Target, beta-expansin from Solanum tuberosum (possibly a single domain): MAKFGQADQLRNLGRIDIYYKRVSCDHKQNIMFKVERGSNPHFLAIAIEAQNGDGDLSLVEIKHTNSNEWLHMQQMFGATWSINIYPDTQIPPFSIRLTSQNKHQVQADNVIPINWQAREIYYSNVNFSP

Starting antibody Fv: VH: EVQLVESGGGVVQPGGSLRLSCVASGFSVSKRSMNWVRQAPGKGLEWVAFVQGVLNRKYYAESVRGRFTISRDDSKNTVFLQMDSLRPEDTAIYYCAKIRVYDEDNPNDQGLDHWGQGTLVTVSS VL: QSALTQPASVSGSPGQSITISCTGTTSDGGRYNNFSWYQQHPGKAPKAIIFDVKLASSGISNRFSGSKFGNTASLTISGLQAEDEADYYCAAYGDGGALLFGGGTKVTVL

In silico complex, binder last:
């Protein structure tokens, strides 16, 4: 299956070259966020899948629409990370930021939509470099 | 001072309908999730429904889904529970309750911090 | 069906400490992260006592305390007094936004 992804940007002094690379595939090759069955409006648990590299994350952070702060999620088990949600003040969509053990970061903006539900899979357009 | 006052309970036959009201003061129902919780005679507490404050989304216990409807009128600061197709097992005191205000220092602190005194619904022939 | 399990009753003498347990898991075997505790005297509405492990408000006696370990939340009443005789319910948010209550524990002061 072919993959689609966003083009990498390369910049140098005094010139901007923009390369747009589209990787055509199903969504399995970008990072996916599976909302676990136990999630509800007061508790979000996500399994983080299809990440490139060694697959180890040192930090997973979430940002709510009405905040500029990135909050730390707690690792529950394996690739599953969770956080309590106050549904009246911590408003989706949510953005997720991932930090690998090698300190590389990727950010999936607004990947958990306003109408999110347990057991749904939300697909990003990002991944770590191989 | 937060106050919640329920009304609209009464005696109704199976298959009948009732509409409960919960008038709130001391906060805005448009900004805080509001809950209905019921208690059958001699039994424990059972969550029924809630309406989310800002997003106005509605959630129901499986036992009442499709029969009960939660709604609110922000101009009257009032939450309603429309109960249709009532059954004898719906007999209970129905409480209105407010979700706790967010506390950044205590992020696990969720629950119902204020309760009304309840209104009795009896479903019998 | 996921449920929060409490003992049906607990008793103690004035001045003693008692503890009420509340045990449960989410539908996929995980922990609840948001336990709360409610006191209900006969004929009265429930009253919040503990959110997570802290007193619900400054008007709640510091004789009440909460703790959690693994899948169990606990409510402890120290210095038991006659007015503590009531029903006590734990709660946590479960699947689909449902607020799950335990079956309740009757506390008797001997």
């Amino acid at each position: 299956m072919a993959k689609f992804g966003q083009a990498d940007q390369l910049r140098n002094l005094g010139r901007i070259d923009i390369y747009y690379k589209r990787v055509s595939c199903d969504h399995k090759q970008n990072i996916m966020f599976k909302v676990e069955r136990g999630s509800n409006p007061h508790f979000l648990a996500i399994a983080i899948e299809a990440q490139n590299g060694d697959g180890d994350l040192s930090l997973v952070e979430i940002k709510h629409t009405n905040s500029n702060e990135w909050l730390h999620m707690q690792q529950m088990f394996g690739a599953t990370w969770s956080i309590n949600i106050y549904p009246d003040t911590q408003i989706p969509p949510f953005s997720i930021r991932l930090t690998s053990q090698n300190k590389h970061q990727v950010q999936a903006d607004n990947v958990i939509p306003i109408n999110w539900q347990a057991r749904e899979i939300y697909y990003s357009n990002v991944n770590f470099s191989p | 001072e937060v106050q919640l006052v329920e009304s609209g309970g009464g005696v109704v036959q199976p298959g009948g309908s009732l509409r409960l009201s919960c008038v709130a003061s001391g906060f805005s129902v448009s900004k805080r999730s509001m809950n209905w919780v019921r208690q059958a005679p001699g039994k424990g507490l059972e969550w029924v429904a809630f309406v989310q404050g800002v997003l106005n989304r509605k959630y129901y216990a499986e036992s009442v889904r499709g029969r009960f409807t939660i709604s609110r009128d922000d101009s009257k600061n009032t939450v309603f529970l429309q109960m249709d197709s009532l059954r004898p097992e719906d007999t209970a005191i129905y409480y209105c309750a407010k979700i706790r205000v967010y506390d950044e220092d205590n992020p696990n602190d969720q629950g119902l911090d204020h309760w009304g005194q309840g209104t009795l619904v009896t479903v019998s022939s | 069906q996921s449920a929060l399990t409490q003992p049906a009753s607990v008793s103690g003498s004035p001045g003693q400490s008692i503890t009420i347990s509340c045990t449960g898991t989410t539908s996929d075997g995980g922990r609840y992260n948001n336990f709360s505790w409610y006191q209900q005297h006969p004929g009265k509405a429930p009253k919040a006592i503990i959110f997570d492990v802290k007193l619900a408000s400054s008007g709640i006696s510091n004789r009440f305390s909460g703790s959690k370990f693994g899948n169990t939340a606990s409510l402890t009443i120290s210095g038991l007094q006659a007015e503590d005789e009531a029903d006590y319910y734990c709660a946590a948010y479960g699947d689909g936004g449902a607020l799950l209550f335990g079956g309740g524990t009757k506390v008797t002061v001997l």

The site was mostly loop, centred on target residues Asn84 to Pro92, with Asn40 to Phe43 and Ile114 alongside. VH covered Tyr86, Pro87, Asp88 and Ile91, while VL met Asn40 and Phe43, and both chains touched His42. Residues labelled VH or VL are the antibody's, numbered sequentially along each chain; the rest are the target's. Every structure here, like every gain, loss or tie, was computed rather than measured.

The first design combined VH Q52Y and Q110R. VH Gln52 had rested on Pro87 and hydrogen-bonded to its backbone, while VH Gln110 lay against His42 and Tyr86 and bonded to the backbones of His42 and Ile85. It was predicted to bind much more weakly than the starting antibody, the initial incumbent. No reliable pose emerged, but larger residues may have fitted poorly where glutamines had reached the target's main chain.

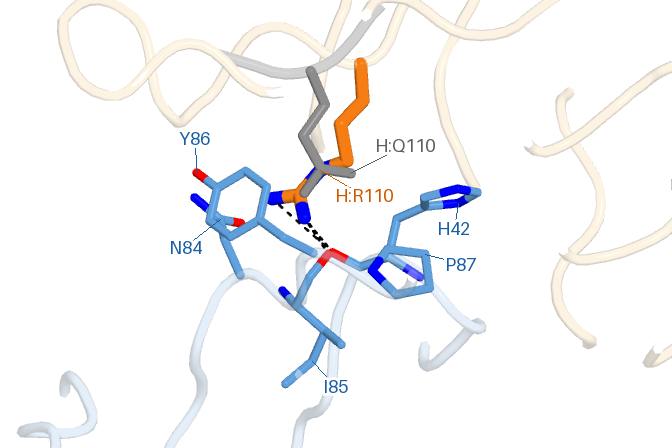
VH Q110R near His42 and Asn84 to Pro87, with the old side chain gray, the new one orange and target residues blue. Each close-up shows one of several predicted models, with close polar atoms joined by dashes; the discussion ignores those that don't recur across predictions.

VL Y93S and G97D replaced a tyrosine lying against His42 and a glycine that grazed Asn40 and Pro41. The predicted effect was negative. The pose was uncertain, though serine could hardly have covered His42 as a ring did.

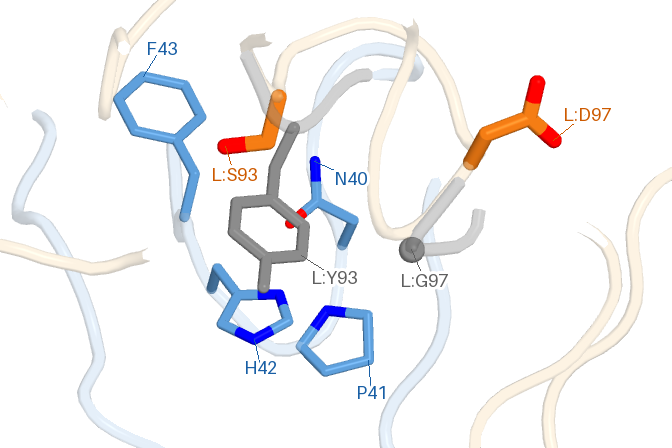
VL Y93S and G97D beside Asn40 to Phe43.

Next came VH S33D with VL Y93L. VH Ser33 had hydrogen-bonded to Asp88 through both backbone and side chain, and VL Tyr93 had contacted His42. The pair was predicted to destabilize the complex greatly. Without a dependable model I could only suspect repulsion between the two aspartates, compounded by loss of the ring.

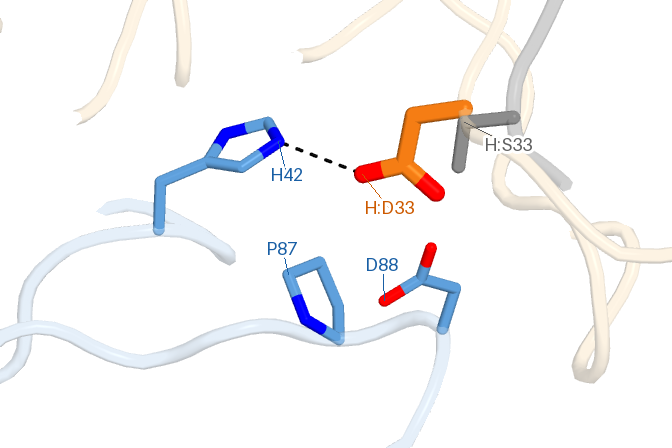
VH S33D with His42, Pro87 and Asp88.

VH L55V and Y59T shortened a leucine touching Ile91, Pro92 and Ile114, and a tyrosine resting on Pro41. Predicted binding was about unchanged, and the incumbent stayed. The valine kept only Ile114 and the threonine made no lasting contact. However, VH Arg57 moved onto Pro41 and switched its backbone partner from Ile114 to Trp116, and VH Ile99 reached Pro87, perhaps compensating.

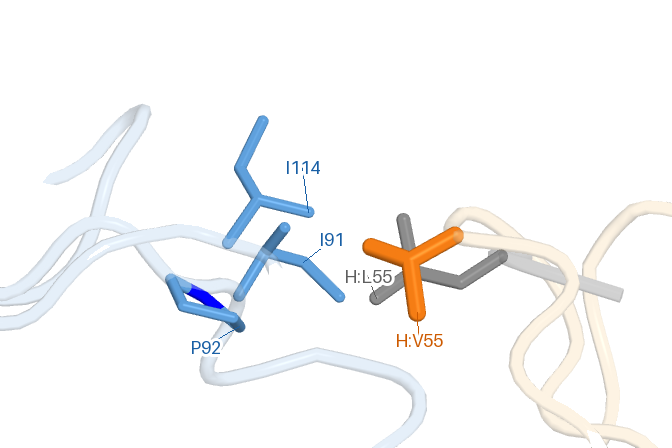
VH L55V beside Ile91, Pro92 and Ile114.

VL N34W enlarged a residue that had only brushed His42. The predicted effect was neutral. Tryptophan lay against Asn84 and hydrogen-bonded to it, but VH Asn108 lost its own bond there, VH Gln110 released Ile85, and VL Asn33 left Phe43. This looked like an even trade, so the incumbent remained.

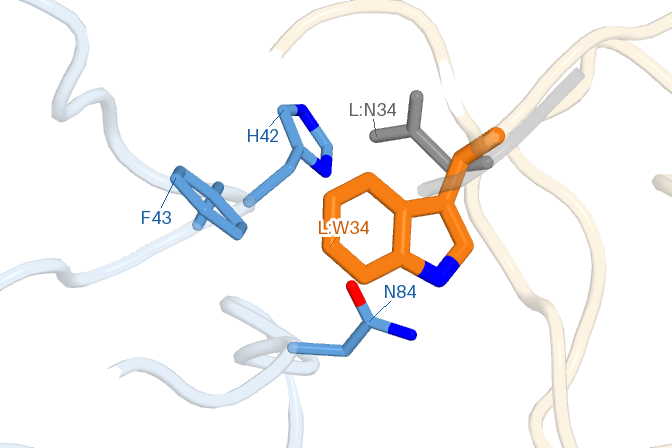
VL N34W with His42, Phe43 and Asn84.

VL Y93W with G97D revisited the ring on His42 and the glycine near Asn40 and Pro41. The design was predicted to bind about as well as the incumbent and was not kept. Tryptophan preserved the His42 contact, and the aspartate scarcely reached Asn40. Since G97D had also accompanied Y93S, the comparison implicated the serine in that earlier loss.

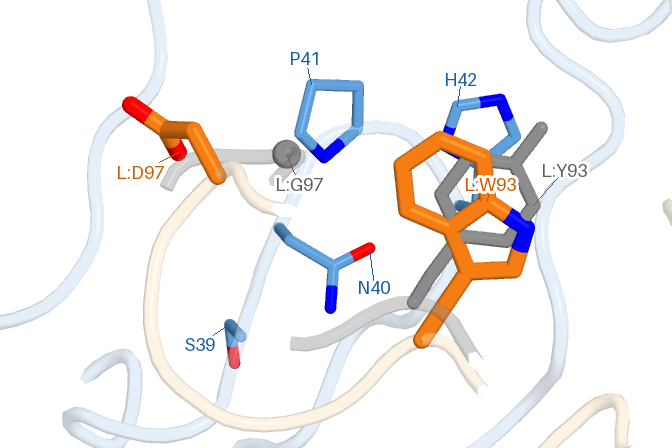
VL Y93W and G97D alongside Ser39 to His42.

VH L55V was then paired with VL Y93M, altering the contacts with Ile91, Pro92, Ile114 and His42. Binding was predicted to weaken, and the model gave no trustworthy placement. The valine had been tolerated in another pairing, so suspicion fell on methionine, a flexible substitute for a flat ring.

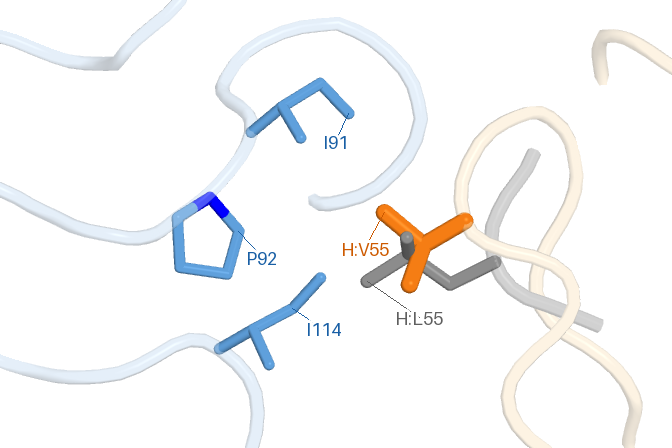
VH L55V facing Ile91, Pro92 and Ile114.

VH R32V removed an arginine at the fringe of Asp88 and Thr89, while VL Y93L replaced the ring on His42. These edits were predicted to destabilize the complex. The geometry was unresolved; losing either the aromatic contact or a positive charge near Asp88 could have mattered.

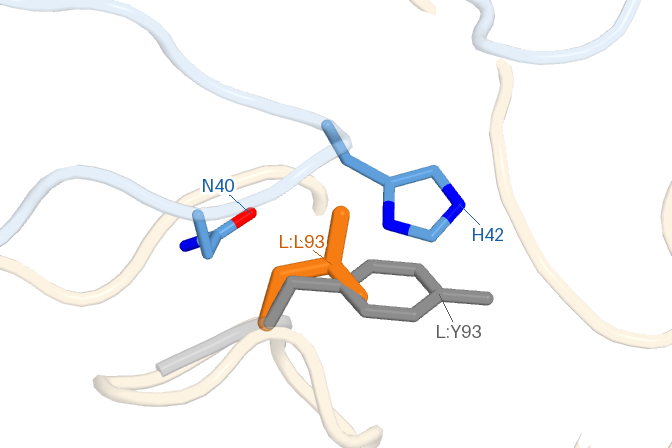
VL Y93L near Asn40 and His42.

VH V54R and VL Y93V changed the residues resting on Ile91 and His42, respectively. The predicted effect was strongly negative, with no convincing pose. A long, charged arginine may have suited the nonpolar Ile91 poorly, but its cost could not be separated from the tyrosine's removal.

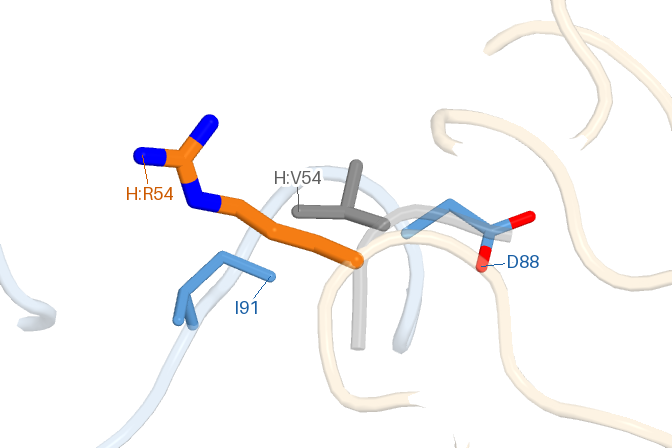
VH V54R with Asp88 and Ile91.

VH Y102F took the hydroxyl off a ring lying on Tyr86, and VL G96H added a side chain at the edge of Ser39 to Pro41. Predicted affinity hardly moved, leaving the incumbent in place. Phenylalanine held the Tyr86 contact and histidine found no steady partner, suggesting that the hydroxyl was dispensable.

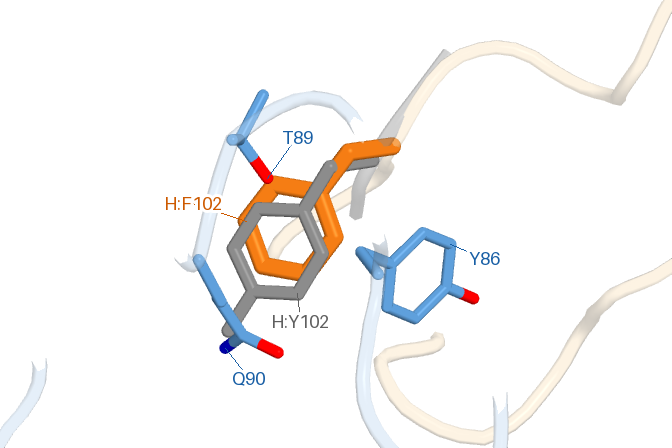
VH Y102F beside Tyr86, Thr89 and Gln90.

VL D28E lengthened an acid that had skimmed Arg37, and VL Y93L again changed the partner of His42. The design was predicted to bind more weakly. Its contacts could not be read reliably, but Y93L had now lost with three different companions, making it the likelier cause.

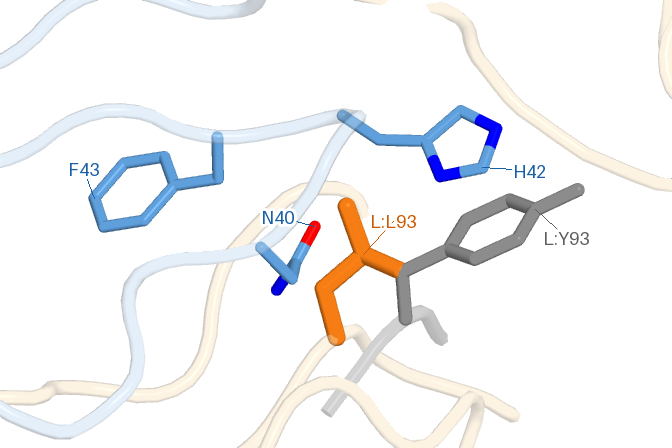
VL Y93L with Asn40, His42 and Phe43.

VL R31G removed a side chain that had no consistent target contact. It was predicted to bind more tightly and became the incumbent. Glycine made no contact either. Elsewhere VH Ile99 gained Pro87 and VH Tyr102 gained Thr89, while VH Pro107 lost its backbone bond to Tyr86. The contacts did not clearly explain the gain, although the loop may have settled differently.

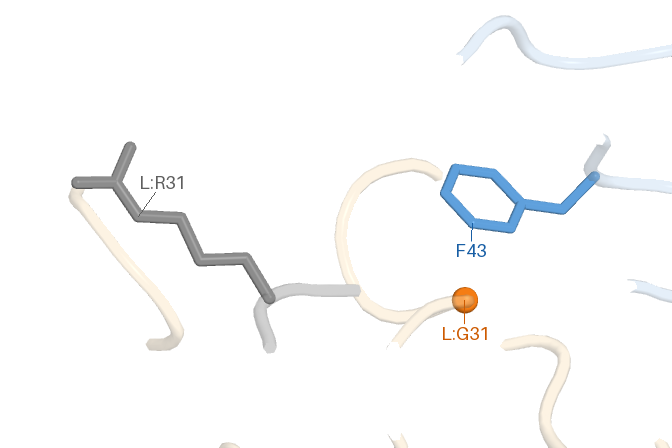
VL R31G near Phe43, with the old binder laid onto the new pose.

On that background, VH I99E replaced the isoleucine on Pro87, and VL D95E extended an aspartate that barely reached Arg37 and Gly38. The predicted effect was positive, and both edits were carried forward. VH Glu99 lay against His42 and hydrogen-bonded to it, despite the like charge of nearby Asp88, and VL Glu95 formed a salt bridge with Arg119. Among other shifts, VH Gln110 gained Asn84, and VH Pro107 took over a Tyr86 bond from VH Asn106. Either glutamate's new polar pairing could have supplied the benefit.

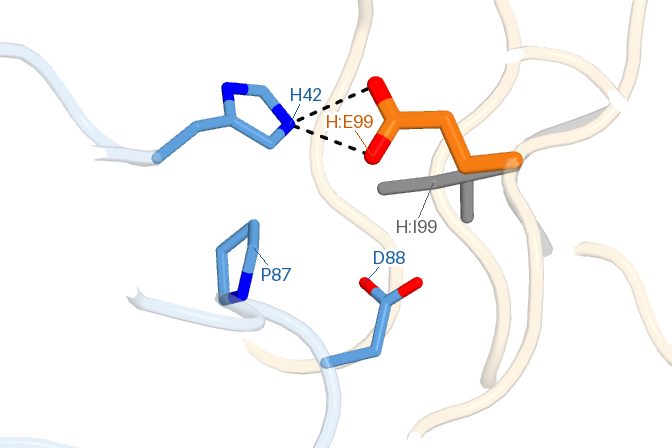
VH I99E among His42, Pro87 and Asp88.

VH Q52Y and Y59F changed the residues covering Pro87 and Pro41. This design was predicted to bind far more weakly than the incumbent. Both rings touched Pro41 and the new tyrosine kept Pro87, but the bonds from VH Gly53 to Asp88 and VH Arg57 to Ile114 vanished, along with the Arg119 salt bridge. Q52Y, common to two large losses though never isolated, may have wedged the partners apart.

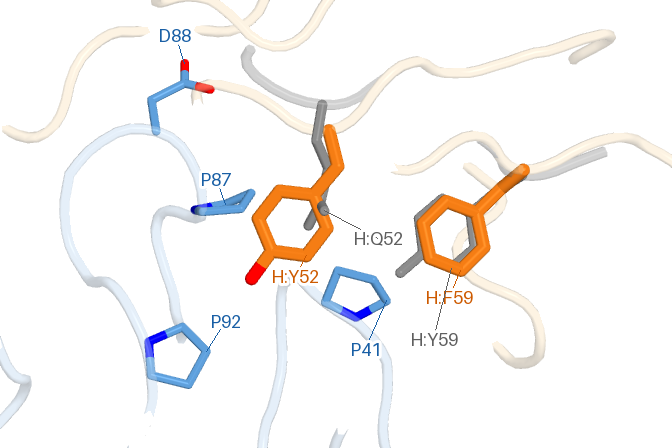
VH Q52Y and Y59F with Pro41, Pro87, Asp88 and Pro92.

VH R57K replaced the arginine bonded to the Ile114 backbone. The predicted effect was negligible, and arginine was retained. Lysine only grazed Ile114 and Asn115, while VH Asn106 regained its bond to Tyr86. The arginine's bond was apparently either minor or offset.

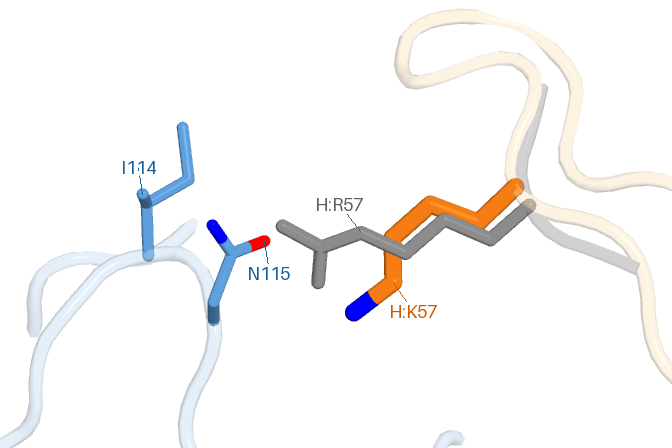
VH R57K next to Ile114 and Asn115.

VL Y93K changed the tyrosine on His42 with no accompanying edit. It was predicted to destabilize the complex. Lysine still lay against His42, though VH Gln110 lost Asn84. Mere contact seemed insufficient here, with a broad aromatic face probably suiting the histidine better.

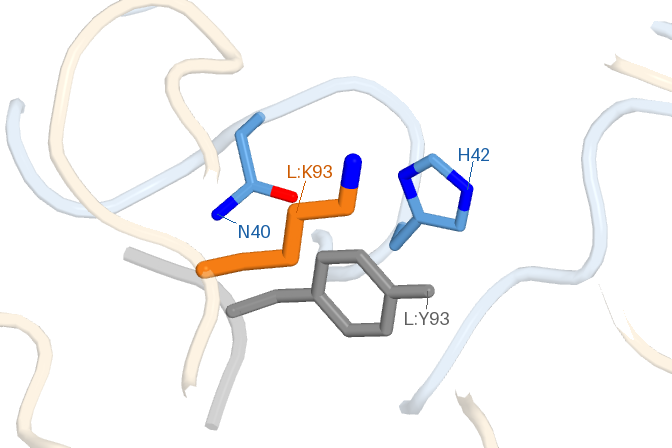
VL Y93K beside Asn40 and His42.

VH V101P and D109A altered a valine at the margin of Tyr86 and an aspartate whose backbone bonded to it. The pair was predicted to stabilize the complex and became the incumbent. Both contacts stayed as they were, so they offered no explanation. Proline might have stiffened the loop, or alanine removed an unhelpful charge while preserving the backbone bond.

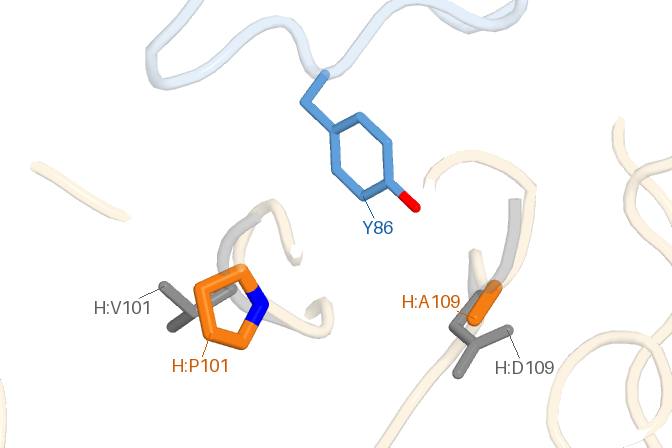
VH V101P and D109A around Tyr86.

That design was the best overall, carrying VH I99E, V101P and D109A with VL R31G and D95E: VH: EVQLVESGGGVVQPGGSLRLSCVASGFSVSKRSMNWVRQAPGKGLEWVAFVQGVLNRKYYAESVRGRFTISRDDSKNTVFLQMDSLRPEDTAIYYCAKERPYDEDNPNAQGLDHWGQGTLVTVSS VL: QSALTQPASVSGSPGQSITISCTGTTSDGGGYNNFSWYQQHPGKAPKAIIFDVKLASSGISNRFSGSKFGNTASLTISGLQAEDEADYYCAAYGEGGALLFGGGTKVTVL

It was predicted to bind much more tightly than the start, with moderate confidence in the interface. In this model VL Glu95 paired with Arg37 instead of Arg119, leaving its partner uncertain, and VH Arg32 formed a salt bridge with Asp88.

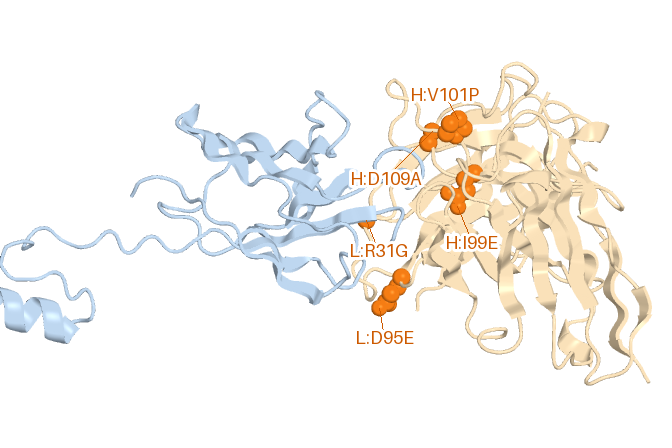
The final complex, with the target pale blue, the binder pale orange and side chains differing from the start as orange spheres.

The predictions favored an aromatic residue at VL 93 against His42, either tyrosine or tryptophan. They favored keeping hydrogen bonds to Asp88 from VH Ser33 and Gly53, glutamine at VH 52 and 110, and the VH loop backbone bonded to Tyr86, with a ring at VH 102 beside it. Nonpolar residues at VH 54 and 55 covered Ile91 and Ile114. Glutamates at VH 99 and VL 95 were favored as a pair, as were proline and alanine at VH 101 and 109, and glycine was favored on its own at VL 31. The clearest thing to avoid was a nonaromatic residue at VL 93. On evidence from paired edits only, the predictions also argued against tyrosine at VH 52, aspartate at VH 33, and arginine at VH 54 or 110.